Biochemist: The target is a maltogenic amylase-like enzyme from Halanaerobium saccharolyticum, with this sequence: MVWLKVNPNYKEVNVEKVLADPDSLFYFYQKLIKLRQESIYAETLIDGSYQQLLEENQDSMAYFRIGSEKKVLVIANFRSEKINLELNYQIRKLILSNYTDGEGRLKAAQGKINYIFRPFETLVLEVE

The starting minibinder is: MNLIRMLAALLVAFFLPGSEAMKIFFKKFLDKFDDDKDDDDETFDEFAKEFRKIVKKNREKEKK

Structure prediction before any mutation:
Amino acid sequence: MVWLKVNPNYKEVNVEKVLADPDSLFYFYQKLIKLRQESIYAETLIDGSYQQLLEENQDSMAYFRIGSEKKVLVIANFRSEKINLELNYQIRKLILSNYTDGEGRLKAAQGKINYIFRPFETLVLEVE
Amino acid sequence: MNLIRMLAALLVAFFLPGSEAMKIFFKKFLDKFDDDKDDDDETFDEFAKEFRKIVKKNREKEKK
Repeated sequence: MVWLKVNPNYKEVNVEKVLADPDSLFYFYQKLIKLRQESIYAETLIDGSYQQLLEENQDSMAYFRIGSEKKVLVIANFRSEKINLELNYQIRKLILSNYTDGEGRLKAAQGKINYIFRPFETLVLEVE
Repeated sequence: MNLIRMLAALLVAFFLPGSEAMKIFFKKFLDKFDDDKDDDDETFDEFAKEFRKIVKKNREKEKK
């Protein structure tokens, strides 16, 4: 058996648990390493091209990583206050976020314009 | 709030491909921390030091 399933607990890690447990930062970093090295996004995140977005917006950072089969959007609010950012992309999956309820908020938003990013909210998204 | 900010930094910077993109990240991100000088400056400085080491090593590997 060469392949182990990705740890399903990554969806169960919540903000409260992360804030209360210093080992959660280490666990989160391990998720990032596995995502880059062992996931279906590895080619995109290692070898994929880079496209900067929102370059003139000092309150945010956003970019694509574009591989042969996958396109990943990383987009973040760099303020300690909520901001509105345009998220006009066809979202296939929320891969990872620093907030544990990001998937539910994305589904609830439904609108593609004026997504409200909470303080430092960062989304790693597979997009079309 | 400090952990949320650190996780944001990890998520944004971890997948950046090179030095120019990382420079933009540090300029945008570090300027925000300078505005909030009274809290966790020591923790942020330690995080920034370790993070810059990781970036520097990754750049050296990419050149080789």

Structural biologist: Every structure and outcome here is a computed prediction, untested by experiment.

Biochemist: The first mutant is L11I. What does the binder's Leu11 touch, and how does the change fare?

Structural biologist: It sits in helix 1, against the target's Phe28, Leu32, Leu96, Ser97, Asn98 and Thr122. The mutant scores above the starting design and becomes the running best. Isoleucine gives up Leu32 and Ser97, while the binder's Phe15 gains the target's Leu96. A branch nearer the backbone may let these binder side chains share the hydrophobic surface better.

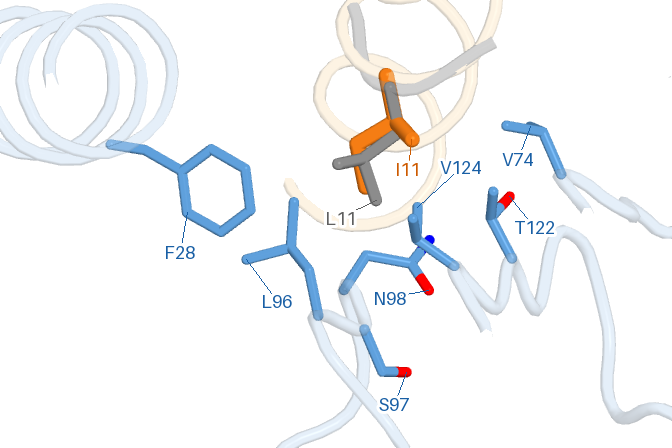
L11I amid the target's Phe28, Leu96, Asn98 and Thr122, with the old side chain gray, the new one orange and target residues blue. Only one of the repeated predictions is pictured each time, with dashes for its possible hydrogen bonds; the text follows the consensus of the predictions, so the two can differ.

Biochemist: What about F44M, in helix 3?

Structural biologist: Phe44 lies against the target's Phe78 and Phe120. Predicted affinity rises, and the substitution is carried forward. Methionine keeps both partners, and the binder's Val12 and Asp41 gain the target's Met61 and Arg79, respectively. A flexible side chain probably fits these rings more easily than another rigid ring does.

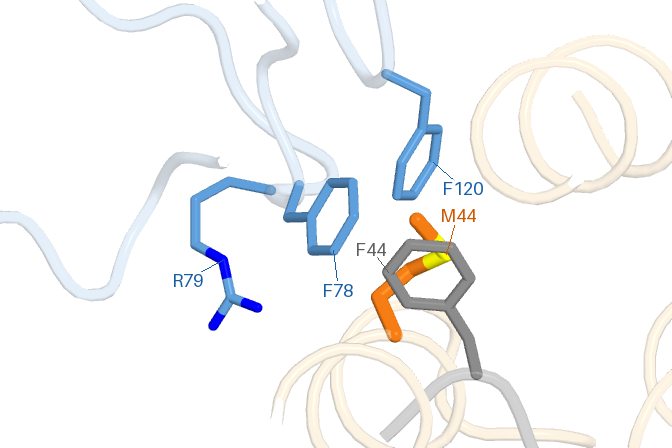
F44M with the target's Phe78, Arg79 and Phe120.

Biochemist: R59A removes a charge from the same helix.

Structural biologist: Arg59 forms a salt bridge with the target's Glu55. The mutant scores level with the running best and is not kept. Alanine makes no lasting contact, so the bridge seems dispensable, as solvent-exposed ones often are.

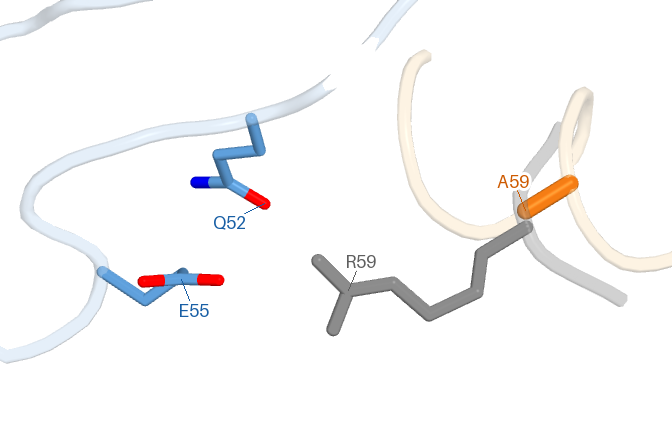
R59A near the target's Gln52 and Glu55.

Biochemist: How does L10V+L30F+R52T do?

Structural biologist: In helix 1, Leu10 touches the target's Tyr29 and Leu32; in helix 2, Leu30 grazes its Leu25; in helix 3, Arg52 hydrogen-bonds to its Gln58 and rests on Met61. Predicted affinity falls sharply. The binder sits differently, with Val10 only brushing the target's Leu32, and Phe30 and Thr52 out of contact. Lost packing and lost hydrogen bonding could both contribute.

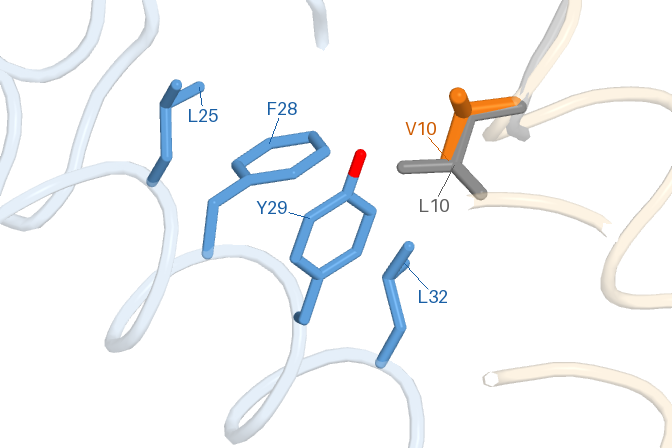
L10V with the target's Leu25, Phe28, Tyr29 and Leu32.

Biochemist: And R52E by itself?

Structural biologist: That reverses the charge of the residue touching the target's Gln58 and Met61. It scores far below the running best. Glutamate holds neither partner, the binder moves, and helix 2 loses contacts with the target's Tyr29. Arginine's reach and hydrogen-bond donors probably help fix the binder's orientation.

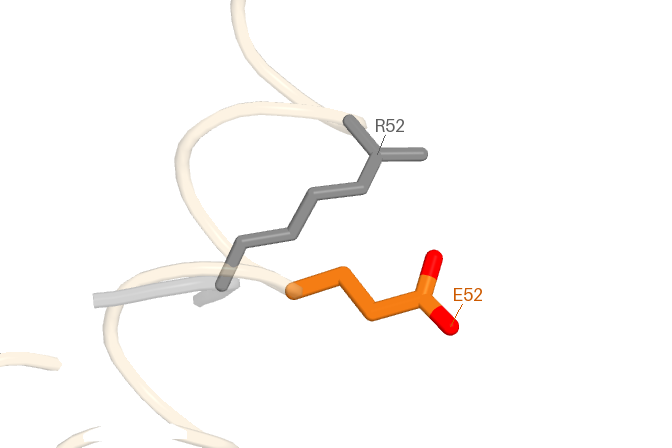
R52E, with the old binder laid onto the new pose and no target residue near enough to draw.

Biochemist: What happens with F26R?

Structural biologist: Phe26, in helix 2, leans on the target's Tyr29. Predicted affinity falls. Arginine only skims that tyrosine, suggesting that a nonpolar ring suits the spot better than a charged chain.

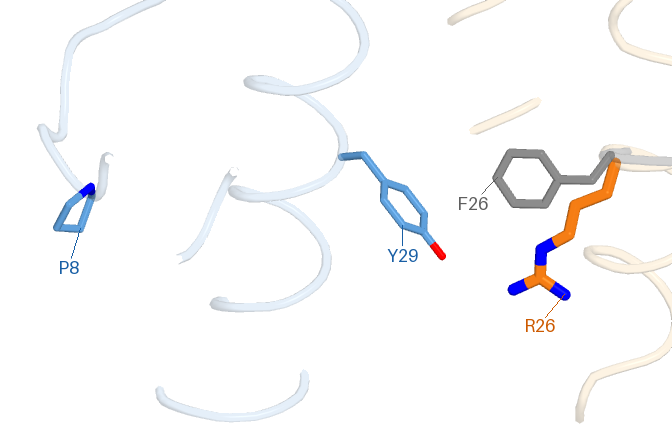
F26R beside the target's Pro8 and Tyr29.

Biochemist: E62K flips a charge near the binder's C-terminus.

Structural biologist: Glu62 has no persistent partner on the target. Predicted affinity is essentially unchanged, and the running best stands. Lysine finds no partner either, which likely explains the indifference.

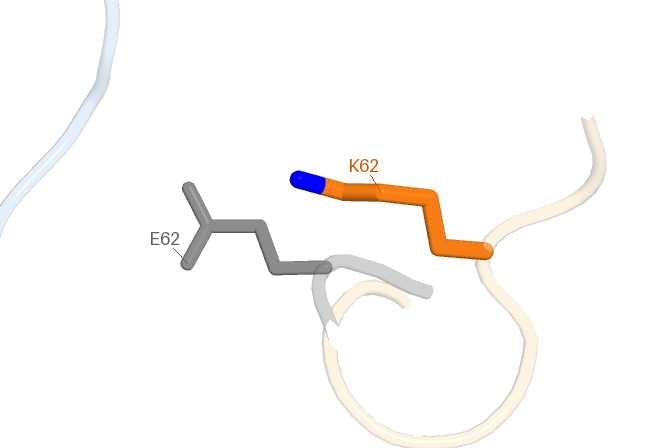
E62K, with the old binder superimposed on the new pose and no target residue close enough to show.

Biochemist: Next is L10I+F15L+D41E.

Structural biologist: Leu10 meets the target's Tyr29 and Leu32. Phe15, ending helix 1, nestles among its Leu32, Leu35, Leu45, Tyr63, Val74 and Val124. Asp41, in helix 3, touches its Arg79 and hydrogen-bonds to Ser80. This mutant scores well below the running best. Ile10 trades its partners for the target's Leu25, Leu15 loses Leu32, Leu35 and Tyr63, and Glu41 adds a salt bridge to Arg79. Poorer hydrophobic packing is a plausible cause, though the substitutions are not separated here.

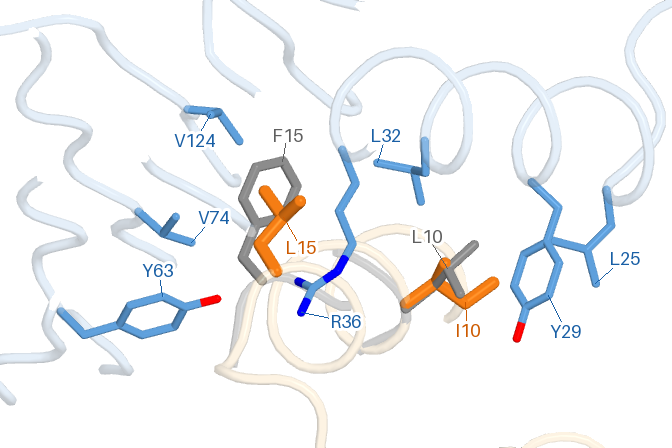
F15L and L10I with target residues including Leu25, Tyr29, Leu32 and Tyr63.

Biochemist: What does E62D do?

Structural biologist: It shortens Glu62, which is free of the target. The mutant scores about the same as the running best and is set aside. Aspartate is just as unengaged, so neither length nor charge seems important here.

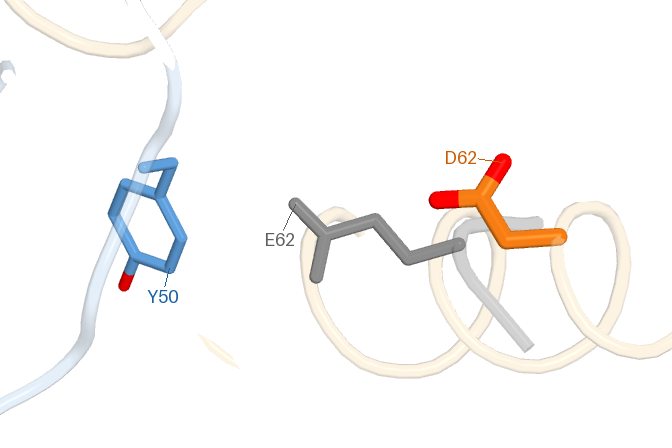
E62D near the target's Tyr50.

Biochemist: And L16A, in the loop after helix 1?

Structural biologist: Leu16 touches the target's Tyr50 and Tyr63, with a backbone hydrogen bond to the latter. Up goes the predicted affinity, making this the running best. Alanine keeps the hydrogen bond and sheds the packing. The contacts don't explain the gain, though a smaller residue might let the loop settle more comfortably.

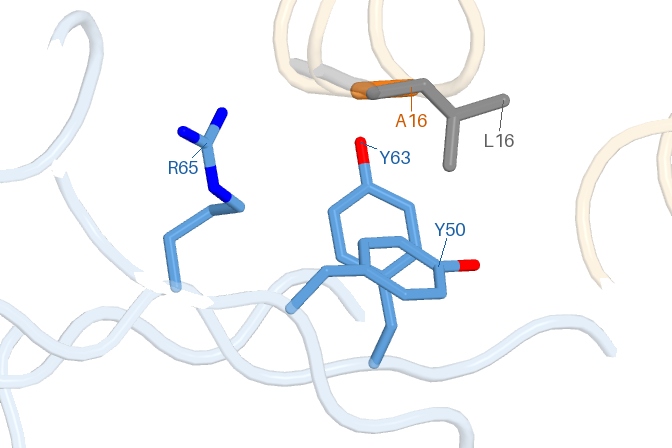
L16A with the target's Tyr50, Tyr63 and Arg65.

Biochemist: How does R52L compare?

Structural biologist: Arg52 now hydrogen-bonds to the backbone of the target's Asn57 and Ser60 and lies against Met61. Predicted affinity falls steeply. Leucine loses these contacts and the binder is repositioned. Like glutamate and threonine, it lacks a long, positively charged arm, which is probably what this backbone calls for.

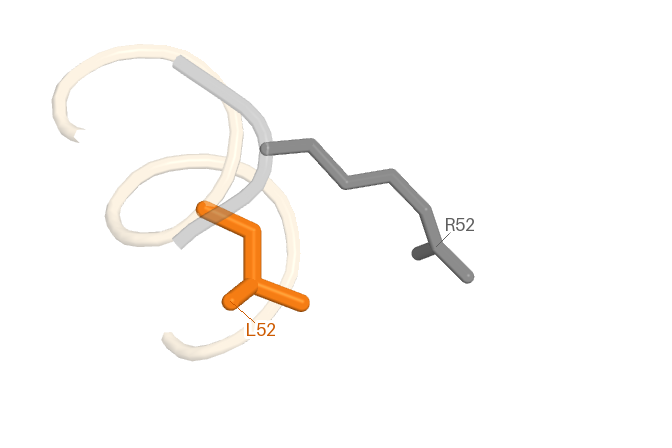
R52L, with the old binder overlaid on the new pose and no target residue within drawing range.

Biochemist: What about D41E alone?

Structural biologist: Asp41 touches the target's Arg79 and hydrogen-bonds to Ser80. Predicted affinity holds steady, so aspartate stays. Glutamate keeps those bonds and adds a salt bridge to Arg79, to no evident benefit. That suggests the earlier loss with L10I+F15L+D41E came from helix 1.

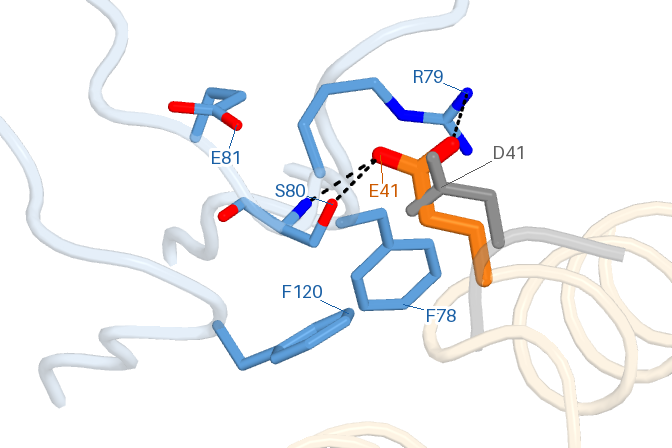
D41E with the target's Phe78, Arg79, Ser80, Glu81 and Phe120.

Biochemist: F47L swaps one hydrophobic residue for another.

Structural biologist: Phe47, in helix 3, rests against the target's Phe78. The mutant scores far below the running best. Leucine no longer holds that contact, so the ring's size and flat face are probably needed to reach it.

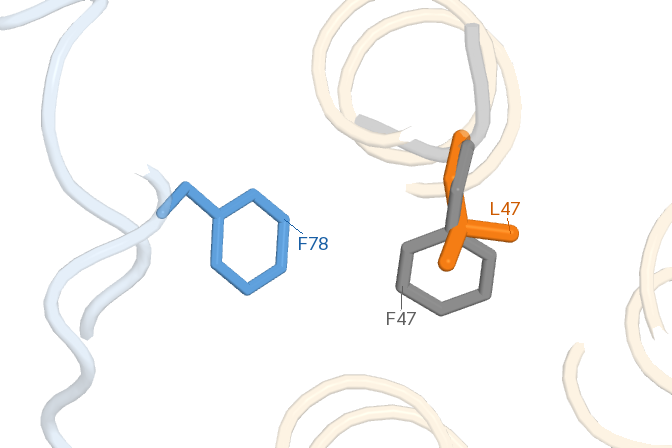
F47L with the target's Phe78.

Biochemist: What comes of I4R+D34I+A48K?

Structural biologist: Ile4, in helix 1, touches the target's Asn98 and Tyr99, with a backbone hydrogen bond to Asn98. Asp34, in helix 2, has no regular target partner, and Ala48, in helix 3, touches the target's Phe78. The combination scores above the running best and replaces it. Arg4 keeps the hydrogen bond and Tyr99, while Ile34 stays off the interface. Lys48 retains Phe78, adds Met61 and hydrogen-bonds to the target's backbone at Asn57, Gln58 and Ser60. An amine meeting backbone carbonyls is an appealing explanation, but no mutant isolates it.

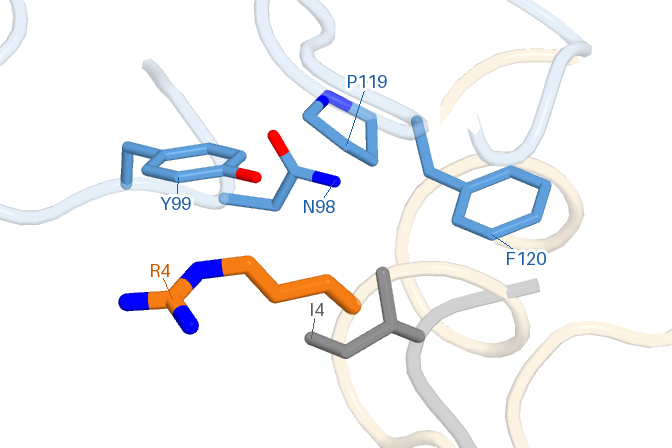
I4R with the target's Asn98, Tyr99, Pro119 and Phe120.

Biochemist: And F14T, in helix 1?

Structural biologist: Phe14 spreads across the target's Tyr29, Leu32, Ile33 and Arg36, with a backbone hydrogen bond to Arg36. Here predicted affinity falls. Threonine preserves that bond but packs against Leu32 alone, and is likely too small and polar to cover this face of the target's helix.

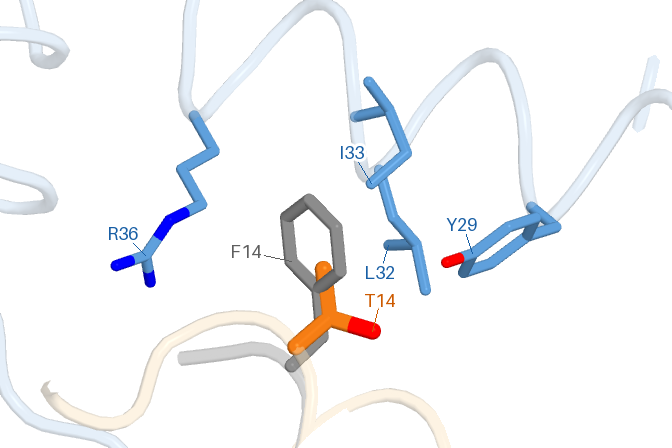
F14T with the target's Tyr29, Leu32, Ile33 and Arg36.

Biochemist: How does L7Q fare?

Structural biologist: Leu7, also in helix 1, contacts the target's Phe28 and Asn98. The mutant scores below the running best. Glutamine keeps both neighbours, so its contacts alone don't account for this. Partly burying a polar amide against Phe28 may be the cost.

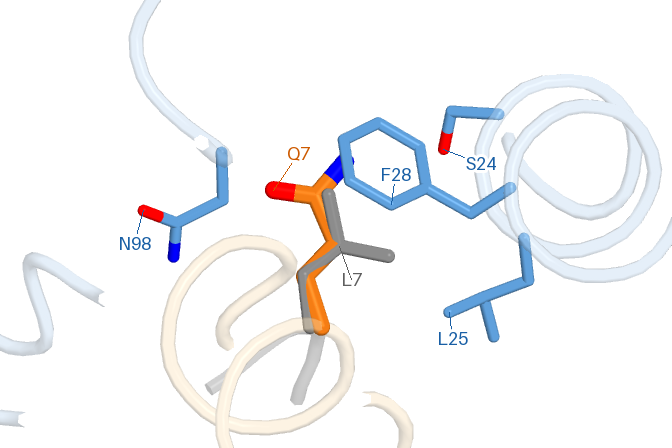
L7Q with the target's Ser24, Leu25, Phe28 and Asn98.

Biochemist: What of V12I+F15L+N58E?

Structural biologist: Val12, in helix 1, touches the target's Met61 and Phe78 and has a backbone hydrogen bond to Tyr63. Phe15 fills its hydrophobic pocket, while Asn58, in helix 3, is clear of the target. Predicted affinity falls. Ile12 adds packing with the target's Tyr63, Leu15 loses Leu35, Tyr63 and Leu96, and Glu58 stays clear. An underfilled pocket is one likely cause.

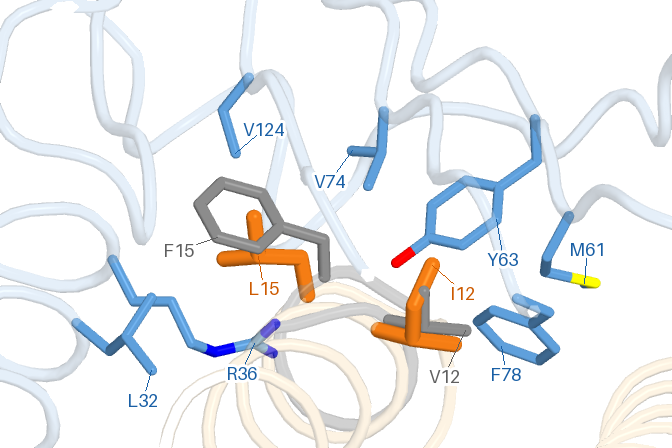
F15L and V12I with target residues including Leu32, Met61, Tyr63 and Phe78.

Biochemist: And V12I+F15L+D31N?

Structural biologist: Val12 and Phe15 start with those same partners, and Asp31, in helix 2, has none on the target. It scores below the running best. Ile12 again gains the target's Tyr63, Leu15 loses Tyr63 and Leu96, and Asn31 touches nothing. The shared pair is probably responsible, though its members cannot be judged separately.

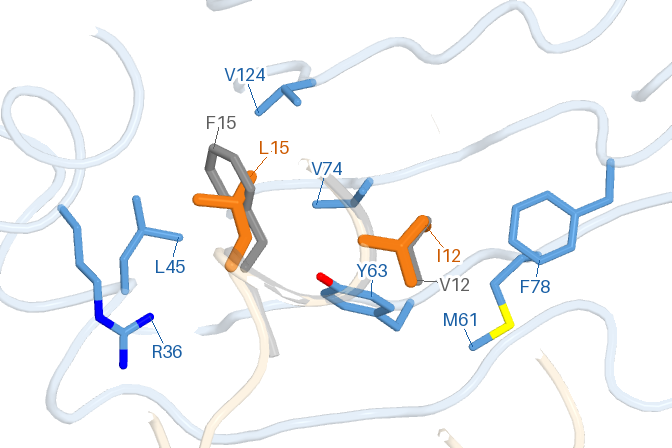
F15L and V12I with target residues including Leu45, Tyr63, Val74 and Val124.

Biochemist: How about F15L+P17V+D45R?

Structural biologist: Phe15 occupies its pocket, Pro17 in the adjoining loop touches the target's Tyr50 and Arg65, and Asp45 in helix 3 forms a salt bridge with its Arg79. Predicted affinity falls a long way. The binder reorients: Leu15 again loses the target's Tyr63 and Leu96, Val17 moves to Arg36, and Arg45 loses the bridge. A looser pocket, a floppier loop and charge repulsion could each contribute.

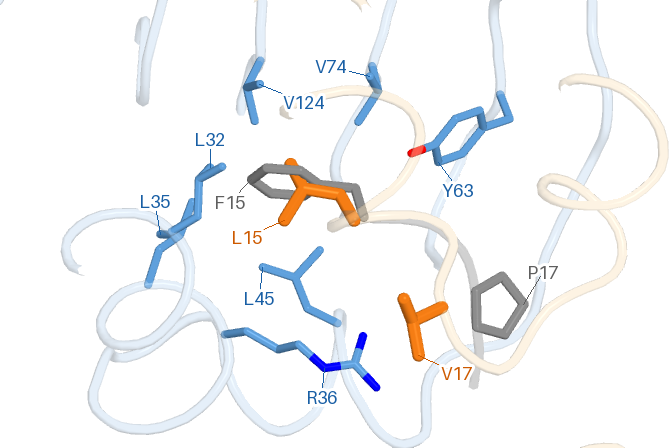
F15L and P17V with target residues including Leu32, Arg36, Tyr63 and Val74.

Biochemist: Which design is best overall?

Structural biologist: The one carrying I4R+L11I+L16A+D34I+F44M+A48K. It scores far above the start, and its interface is predicted with confidence. Its sequence is: MNLRRMLAALIVAFFAPGSEAMKIFFKKFLDKFIDDKDDDDETMDEFKKEFRKIVKKNREKEKK

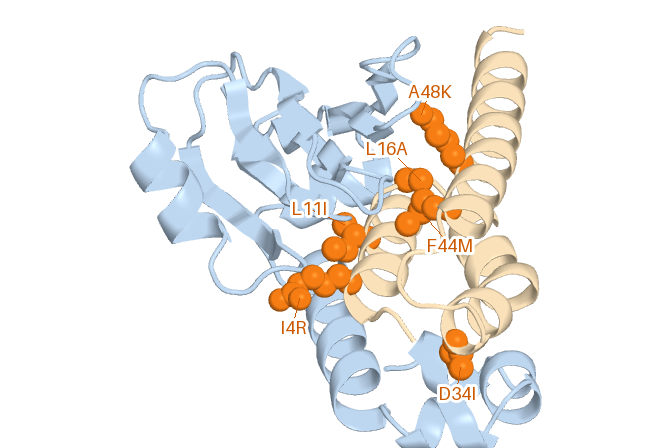
The final complex, with the target pale blue, the binder pale orange and side chains that differ from the start as orange spheres.

Biochemist: So what does this target want from a binder?

Structural biologist: The predictions favor a hydrophobic face on helix 1. The binder's Leu7 and Ile11 cover the target's Phe28, Phe14 spans Tyr29 to Arg36, and Phe15 fills the pocket lined by Leu35, Leu45, Tyr63 and Val74. Backbone hydrogen bonds to the target's Arg36, Tyr63 and Arg65 secure the helix end and loop, where a small residue is preferred at binder position 16.

Elsewhere on the binder, they favor aromatic rings at 26 and 47, facing the target's Tyr29 and Phe78 respectively, and flexible methionine at 44. Either acid serves at 41. The target's backbone from Asn57 to Ser60 appears to want a long, positively charged donor. The binder's Arg52 supplies it earlier and Lys48 in the final model, although Arg52 is never replaced with Lys48 present.

The predictions argue against polar residues at binder positions 7, 14 and 26, against shrinking Phe47, and against shorter, neutral or acidic residues at 52. Every mutant with leucine at 15 also scores lower, though always alongside other substitutions. Changes at 59 and 62 make little difference, and salt bridges at the edge of the interface seem to offer less than well-fitted hydrophobic side chains.